Edits to a minibinder against the putative phosphatase OCA1

The target was the putative tyrosine-protein phosphatase OCA1 from Pucciniales, the rust fungi, and the sequence used may represent one domain of it. The site lay toward its C-terminal end, on a surface of helices and adjoining loops.

Target sequence: MDQLNQQNRSGSKLVPPPNFGFVETDLYRSGEPSELSFRFIGSLKLRSLLWLAPRKPSDKFEEFLKVGGVVLHDLGIRHAASLDAVTEQSVTQALNLILNPSVYPLMIMCAGGSHRTGTVVGCLRKLQGWNLASIFEEYRRYAGAQHHIMNEQCEFNFLKHFLKKRKEKKV

Starting binder sequence: SAAKAAMEEMLSTTQEMVDKFLDGKLTDKEMEKIEKKFGKAFGKFVSDPLANNYRGAFKAGFVEIKKNLDAKLAQ

Folding the sequences together gives this model.
């Protein structure tokens, strides 16, 4: 009987997806999981998944979500025919979902869990009144070596809001 | 190229915003004008098939703008 093998397989098999992180209570972020991470994702008891990549999730992941009763909110396919644009309206749609308590527990996801996910989370932090340094520090934590910058519009919007807050505080 | 020009317009518009802030001239009306100018440049940028060639250059320029601003605010 292989008791140690069974224990190792179950006890050591909760593998987080790429770039996994906590945003807030019952709000998570990551890149697209492989099957190795499905058990970890299942343990989160997600109600909803916010998908930001410009393609569909893998067939296996879509089936996993369907079987688990997780509602997929696909905001990425709407932009697949564009020139990779992330508009202020698409970020607003994502934020409106994030601010809706009925969709929680919620995970925000793109392919790598860094750039598109980081843009949306950074915009959330602006709404929450975070200072610029803290927003960029969180973004960089997940960005990886090759892509350290958020979407150009979102970077500008963060700086604009930072300057607006400092102008109002000065008065 | 059009992508390069749009990237440069995004950076110059960002610098304009920072400069007006430091001079005490960044009114709500000026901020609205700058927002629209940046948004138009961003739209042109992401519509161009060569945009990805210049995202690194935008990042570098934007980092320099933030670095210089942070230095001024530390005084």
């Amino acid at each position: 009987m292989d008791q140690l093998n069974q224990q190792n397989r179950s006890g050591s098999k909760l593998v987080p997806p790429p770039n996994f992180g906590f945003v807030e209570t019952d709000l998570y972020r990551s890149g697209e999981p492989s099957e190795l991470s499905f058990r970890f994702i299942g343990s989160l008891k997600l109600r909803s998944l916010l998908w930001l990549a410009p393609r569909k999730p893998s067939d296996k992941f879509e089936e996993f979500l369907k079987v688990g009763g997780v509602v997929l909110h696909d905001l990425g396919i709407r932009h697949a025919a564009s020139l990779d644009a992330v508009t202020e309206q698409s970020v607003t749609q994502a934020l409106n979902l994030i601010l809706n308590p009925s969709v929680y527990p919620l995970m925000i996801m793109c392919a790598g869990g860094s750039h598109r996910t980081g843009t949306v989370v950074g915009c959330l932090r602006k709404l929450q009144g975070w200072n610029l340094a803290s927003i960029f520090e969180e973004y960089r934590r997940y960005a990886g070596a090759q892509h350290h910058i958020m979407n150009e519009q979102c970077e500008f919007n963060f700086l604009k809001h930072f300057l607006k807050k400092r102008k109002e505080k000065k008065v | 190229s059009a992508a390069k020009a749009a990237m440069e317009e995004m950076l110059s518009t960002t610098q304009e915003m920072v400069d007006k802030f430091l001079d005490g001239k960044l009114t709500d009306k000026e901020m609205e004008k700058i927002e629209k100018k940046f948004g138009k440049a961003f739209g042109k940028f992401v519509s161009d098939p060569l945009a990805n060639n210049y995202r690194g250059a935008f990042k570098a320029g934007f980092v320099e703008i933030k670095k210089n601003l942070d230095a001024k605010l530390a005084q």

The site ran from target N131 to R140, took in H147, and continued from N151 to R166, mixing nonpolar, polar and charged side chains. The binder had three helices and 75 residues, so every residue numbered above 75 here belongs to the target. All structures and outcomes were computer predictions of binding, not measurements.

Each step edited the running best and was compared with it. At first this was the starting design, which could not be placed on the target with confidence.

Step 1. G56E put an acidic side chain on binder helix 3, at a glycine with no assignable contacts. Affinity was expected to stay about the same. E56 made no consistent contact with the target, which probably left its charge little to act on. The edit was not kept.

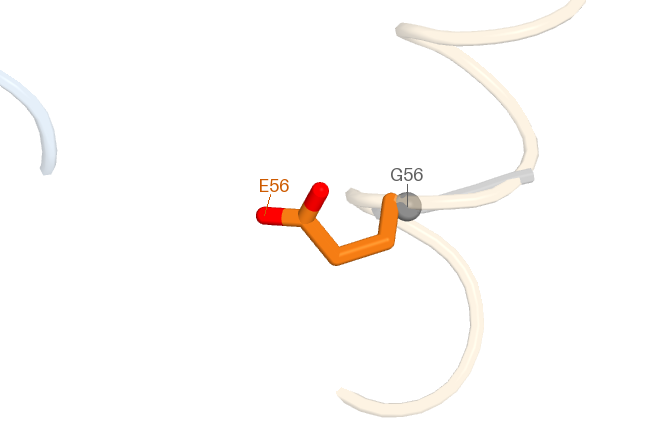
Close-up of G56E with the designs superposed and no target residue near enough to draw; close-ups show the old side chain in gray, the new in orange and target residues in blue. Dashes in these pictures mark polar contacts in a single prediction; only those that persist from model to model count as bonds in the text.

Step 2. M17W enlarged a nonpolar side chain on helix 1, and E35Q removed a negative charge from helix 2. Neither original residue had known target partners. The pair was expected to reduce affinity and was dropped. The variant also lacked a reliable pose, so no contact could explain the loss.

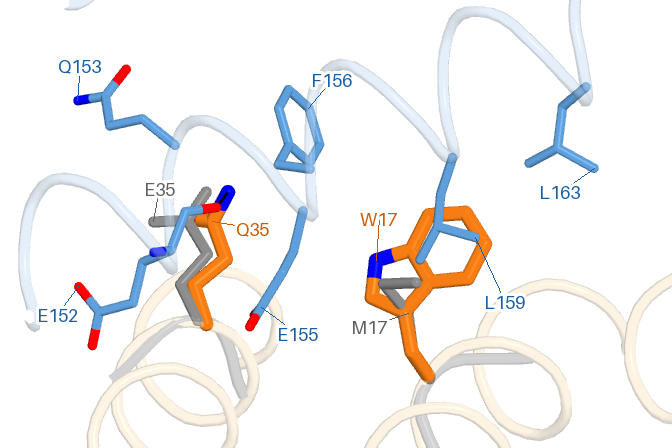
M17W and E35Q, with the designs superposed, beside target E152, Q153, E155, F156, L159 and L163.

Step 3. K59E reversed a charge on helix 3, where the lysine's contacts were undefined. Little change in affinity was expected. The binder's placement remained uncertain, and the edit was set aside.

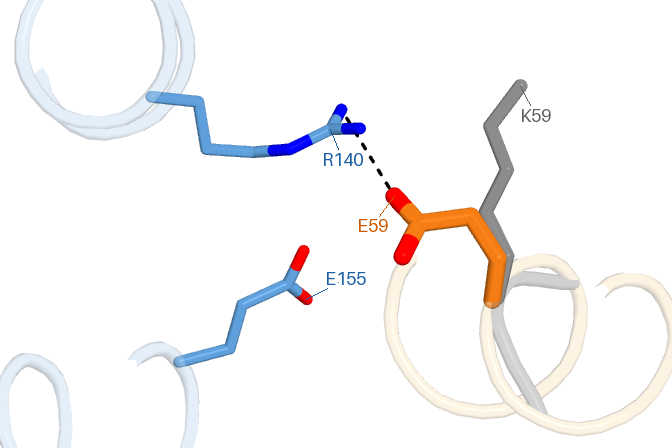
K59E, with the designs superposed, beside target R140 and E155.

Step 4. M17W, E35Q and K59E were combined, one on each helix, again replacing residues without established contacts. Together they were expected to reduce affinity, and none was kept. Adding the charge reversal had not rescued the pair from step 2 or produced a credible pose.

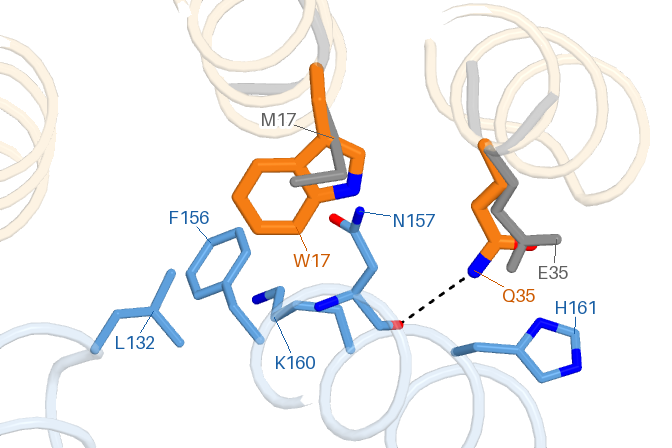
M17W and E35Q, with the designs superposed, near target L132, F156, N157, K160 and H161.

Step 5. T27Q lengthened a polar residue in the loop after helix 1, while F45H made an aromatic residue on helix 2 smaller and more polar. What either had touched was unknown. The edits were expected to reduce affinity and were discarded. With no dependable pose, the cause could not be traced.

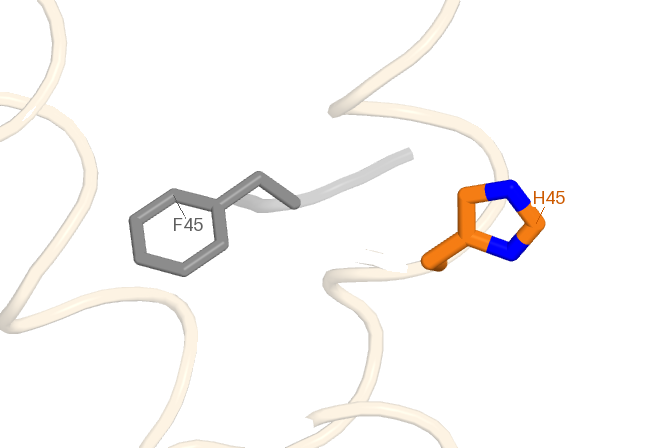
F45H, with the designs superposed and no target residue within drawing range.

Step 6. F58M, K66P and L73F all altered helix 3, at positions with no resolved target contacts. A reduction in affinity was expected, and the starting design stayed in place. The complex was again uncertain. Proline lacks the backbone NH needed for helical hydrogen bonding, so P66 may have distorted the helix, although its effect was not isolated.

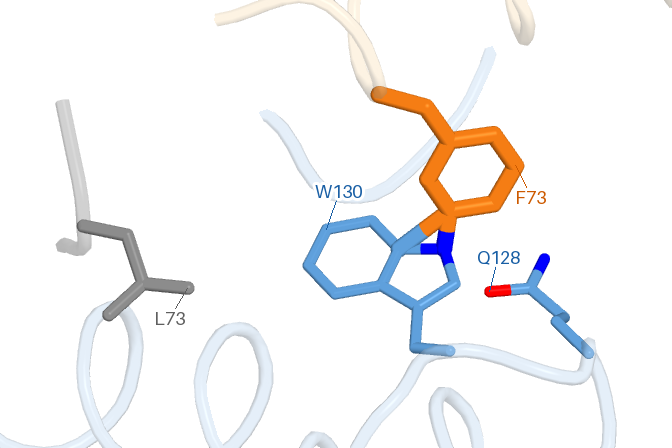
L73F, with the designs superposed, near target Q128 and W130.

Step 7. F21L on helix 1 and F38S on helix 2 removed two aromatic rings, and K59L removed a charge from helix 3. The old residues had no identifiable partners on the target. This set was expected to reduce affinity and was not retained. Losing nonpolar bulk could have weakened the binder's core or a potential binding face, but no reliable pose was available to check.

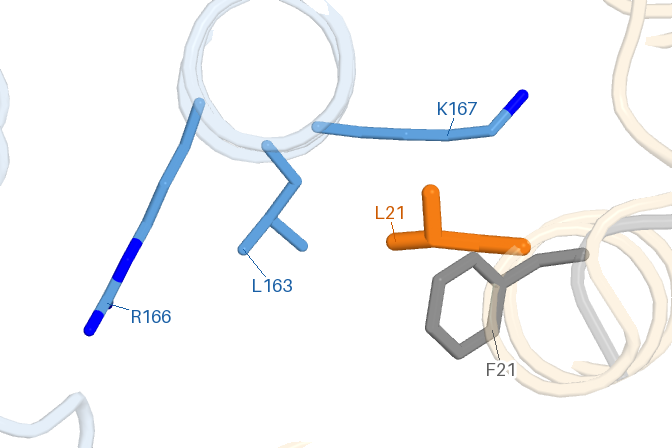
F21L beside target L163, R166 and K167.

Step 8. M17W was made alone, with the helix 1 methionine still lacking defined contacts. It was expected to reduce affinity and was dropped. W17 could not be positioned against the target either, so the reason was unclear, but this edit might have been enough to account for the losses in steps 2 and 4.

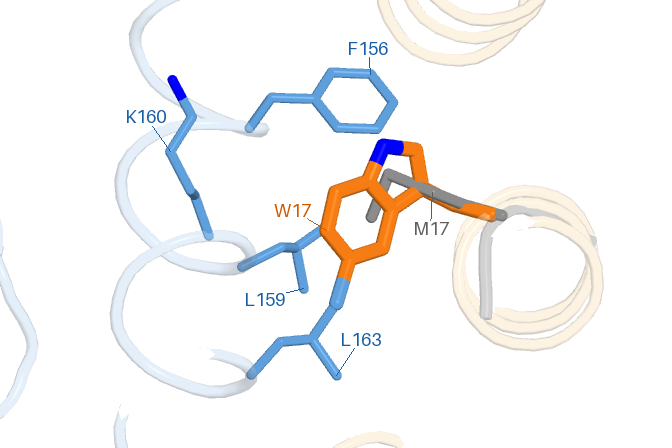
M17W, with the designs superposed, beside target F156, L159, K160 and L163.

Step 9. M10R added a charge to helix 1, V46F added bulk to helix 2, and K59L made a helix 3 position nonpolar. None of the replaced residues had assignable contacts. The combination was expected to reduce affinity and was left behind. Its pose was too uncertain to suggest why.

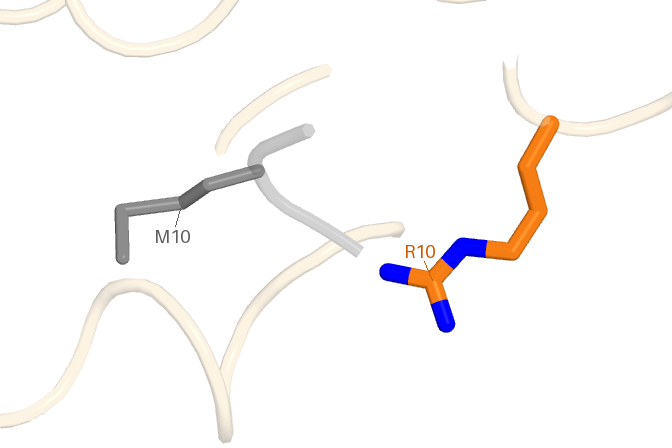
M10R, with the designs superposed and no target residue close enough to appear.

Step 10. E35Q and K44N on helix 2 and K66L on helix 3 replaced three charged residues, whose contacts were unknown, with neutral ones. They were expected to enhance affinity greatly, and the variant became the running best, now with a well-defined pose. L66 lay against target A133, F136 and L159. Q35 hydrogen-bonded to target D84 and K160 and rested against F156 and K160, while N44 had no persistent contact. Leucine plausibly suited this nonpolar patch because, unlike lysine, it buried no charge and, unlike proline, it favored a helix. The gain nevertheless belonged to the three edits jointly.

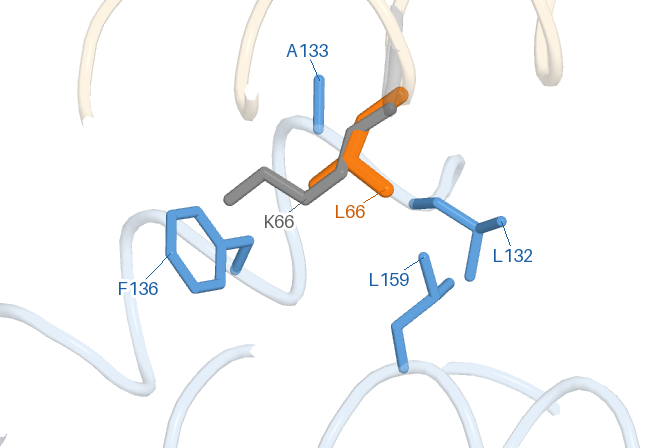
K66L, with the designs superposed, among target L132, A133, F136 and L159.

Step 11. F42N replaced a helix 2 ring that had leaned on target N151, E152 and Q153 with a small amide. The edit was expected to reduce affinity sharply and was rejected. The binder no longer had a reliable pose. Lost packing may have contributed, as may asparagine's polarity and weak preference for helices.

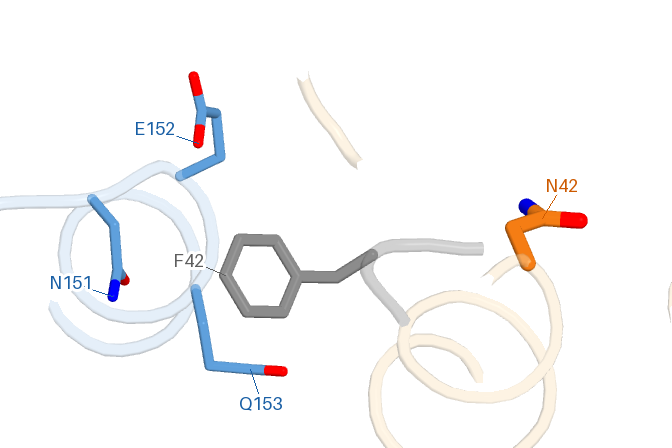
F42N, with the designs superposed, beside target N151, E152 and Q153.

Step 12. D70V changed a helix 3 aspartate that had touched target N131 and L132 and hydrogen-bonded to the backbone of L132 and A133. A large reduction in affinity was expected, so D70 was retained. The variant could not be placed with confidence. L132 and A133 begin a target helix, where exposed backbone NH groups favor an acceptor such as a carboxylate. D70 probably capped that helix end, which valine could not do.

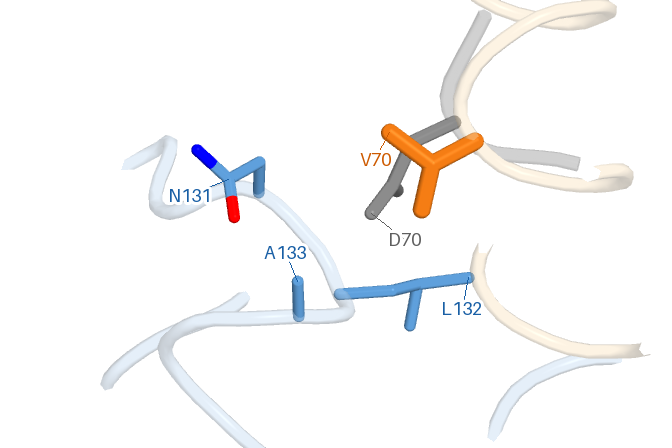
D70V beside target N131, L132 and A133.

Step 13. F45Y added a hydroxyl to a helix 2 ring that had rested on target E152. Affinity was expected to be essentially unchanged, and the edit was not adopted. Y45 preserved the packing and added a hydrogen bond to E152. That bond may only have replaced ones the two groups would otherwise make with water.

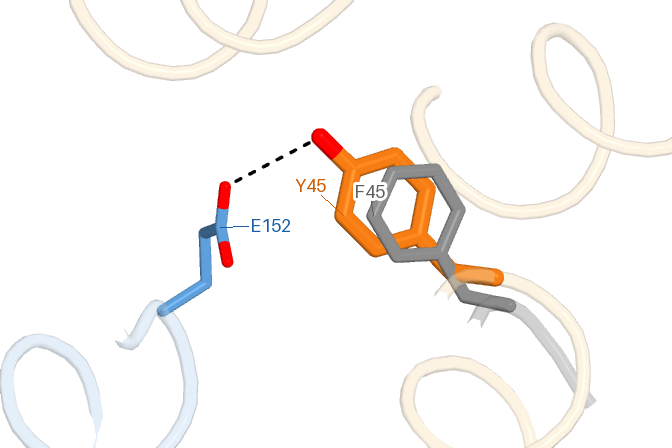
F45Y beside target E152.

Step 14. M17W was made on the design from step 10, in which M17 contacted target F156, L159, K160 and L163. Here it was expected to enhance affinity, and it joined the running best. W17 met the same four residues. Nearby, binder M31 shifted from target K164 to F156, L26 lost contact with target L163, and D28 lost a salt bridge to target K167. The broad indole probably covered the largely nonpolar patch more fully than methionine had. Given step 8, this benefit appeared to depend on the binder already being seated there.

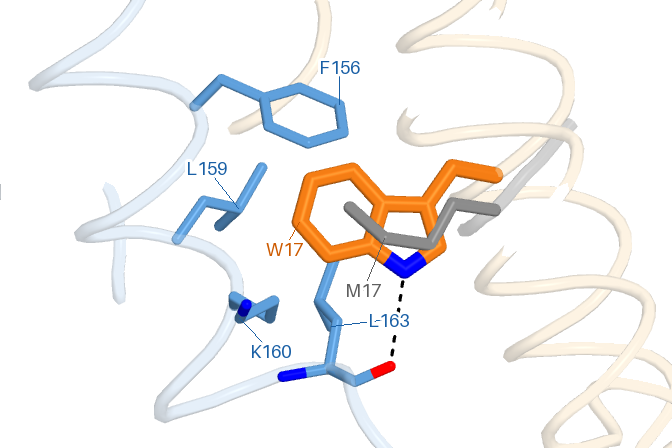
M17W against target F156, L159, K160 and L163.

Step 15. T14F on helix 1 was paired with K59E on helix 3. T14 had only grazed target F156 and L159, while K59 had lain against target R140, with a backbone hydrogen bond between them. The pair was expected to enhance affinity, and both edits were carried forward. F14 packed against L159 and L163. E59 stayed against R140 and formed a salt bridge with it, though it also sat near the like charges of target E152 and E155. Binder Q35 showed a hydrogen bond to K160, as it had in step 10. Fuller nonpolar coverage and an opposite charge facing R140 were both plausible contributors, but neither edit was tested alone on this design.

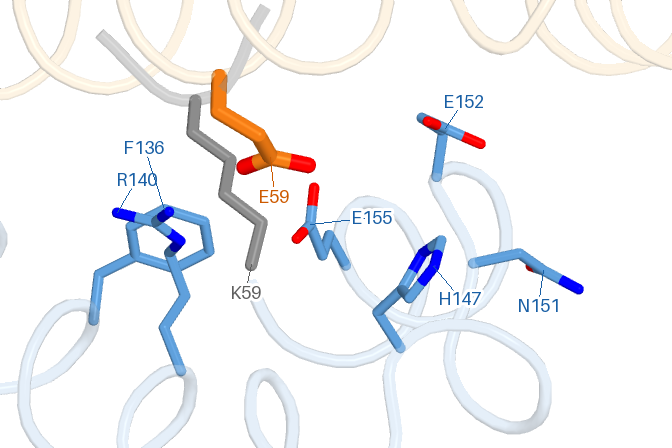
K59E, with the designs' side chains at that position shown among target F136, R140, H147, N151, E152 and E155.

Step 16. D70G removed the helix 3 side chain that still touched target N131 and L132 and bonded to the backbone of L132 and A133. It was expected to reduce affinity severely and was not kept. As with valine, no trustworthy pose remained. Glycine could hardly have clashed with the target, so the missing carboxylate was the likeliest cause common to both edits.

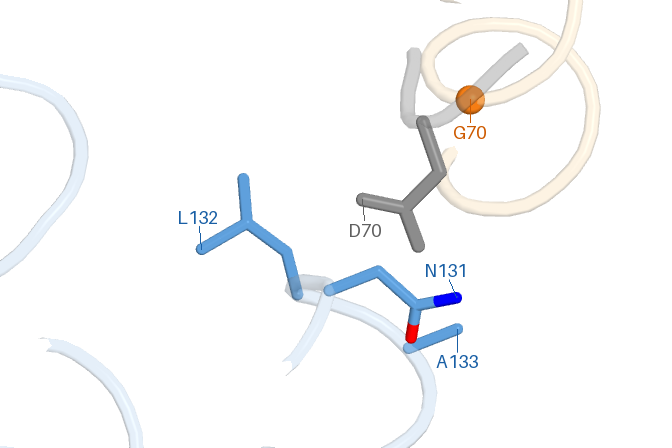
D70G, with the designs superposed, beside target N131, L132 and A133.

Step 17. F42T put a small, branched residue in place of the helix 2 ring lying on target N151, E152 and Q153. No appreciable change in affinity was expected, and the running best stood. T42 touched target M150 instead, while binder F38 lost contact with target E152 and F62 with target E155. The ring was therefore dispensable in this design, unlike what step 11 had suggested. Threonine's methyl group may have offered packing that asparagine could not, or the edits added since then may have made the interface more tolerant.

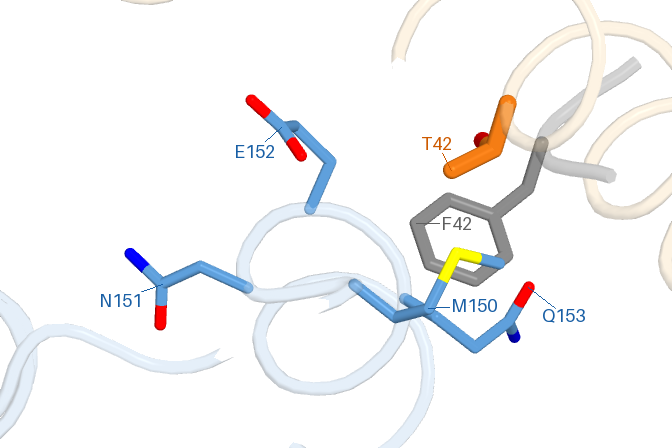
F42T beside target M150, N151, E152 and Q153.

The best design overall was that of step 15, carrying T14F, M17W, E35Q, K44N, K59E and K66L. It had a confidently modelled interface and was expected to enhance affinity greatly relative to the start.

Final binder sequence: SAAKAAMEEMLSTFQEWVDKFLDGKLTDKEMEKIQKKFGKAFGNFVSDPLANNYRGAFEAGFVEILKNLDAKLAQ

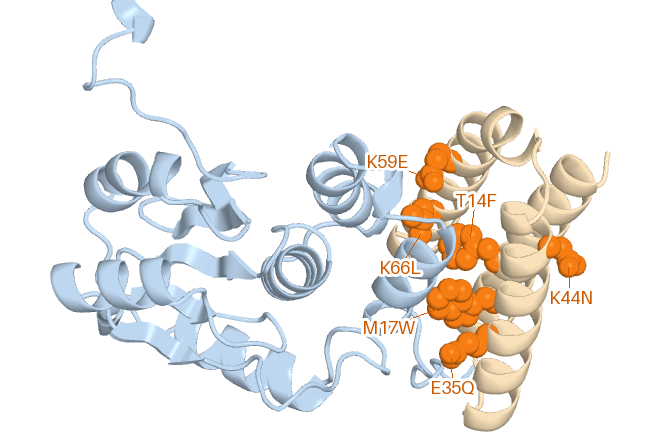
The whole final complex, with the target in pale blue, the binder in pale orange and the side chains that differ from the start as orange spheres.

The predictions favored broad nonpolar coverage of target F136, F156, L159 and L163. Binder F14, W17 and F21 converged on L163, with W17 also hydrogen-bonding to its backbone. M31, I34 and F38 joined W17 around F156, and F62, V63 and L66 covered F136. Aromatic residues suited positions 14 and 17, and leucine suited 66, although only tryptophan at 17 was shown to help as a single edit, and only once the binder had a defined pose.

Among polar contacts, the clearest predicted requirement was aspartate at binder position 70, accepting hydrogen bonds from the backbone of target L132 and A133. The favored design also placed a neutral amide at 35 by target K160, an acid at 59 by R140 and an arginine at 55 by E152, though their individual contributions were not established. Position 45 accepted phenylalanine or tyrosine, and position 42 phenylalanine or, in the final design, threonine. The predictions argued against valine or glycine at 70 and asparagine at 42 and, less directly, against lysine or proline at 66.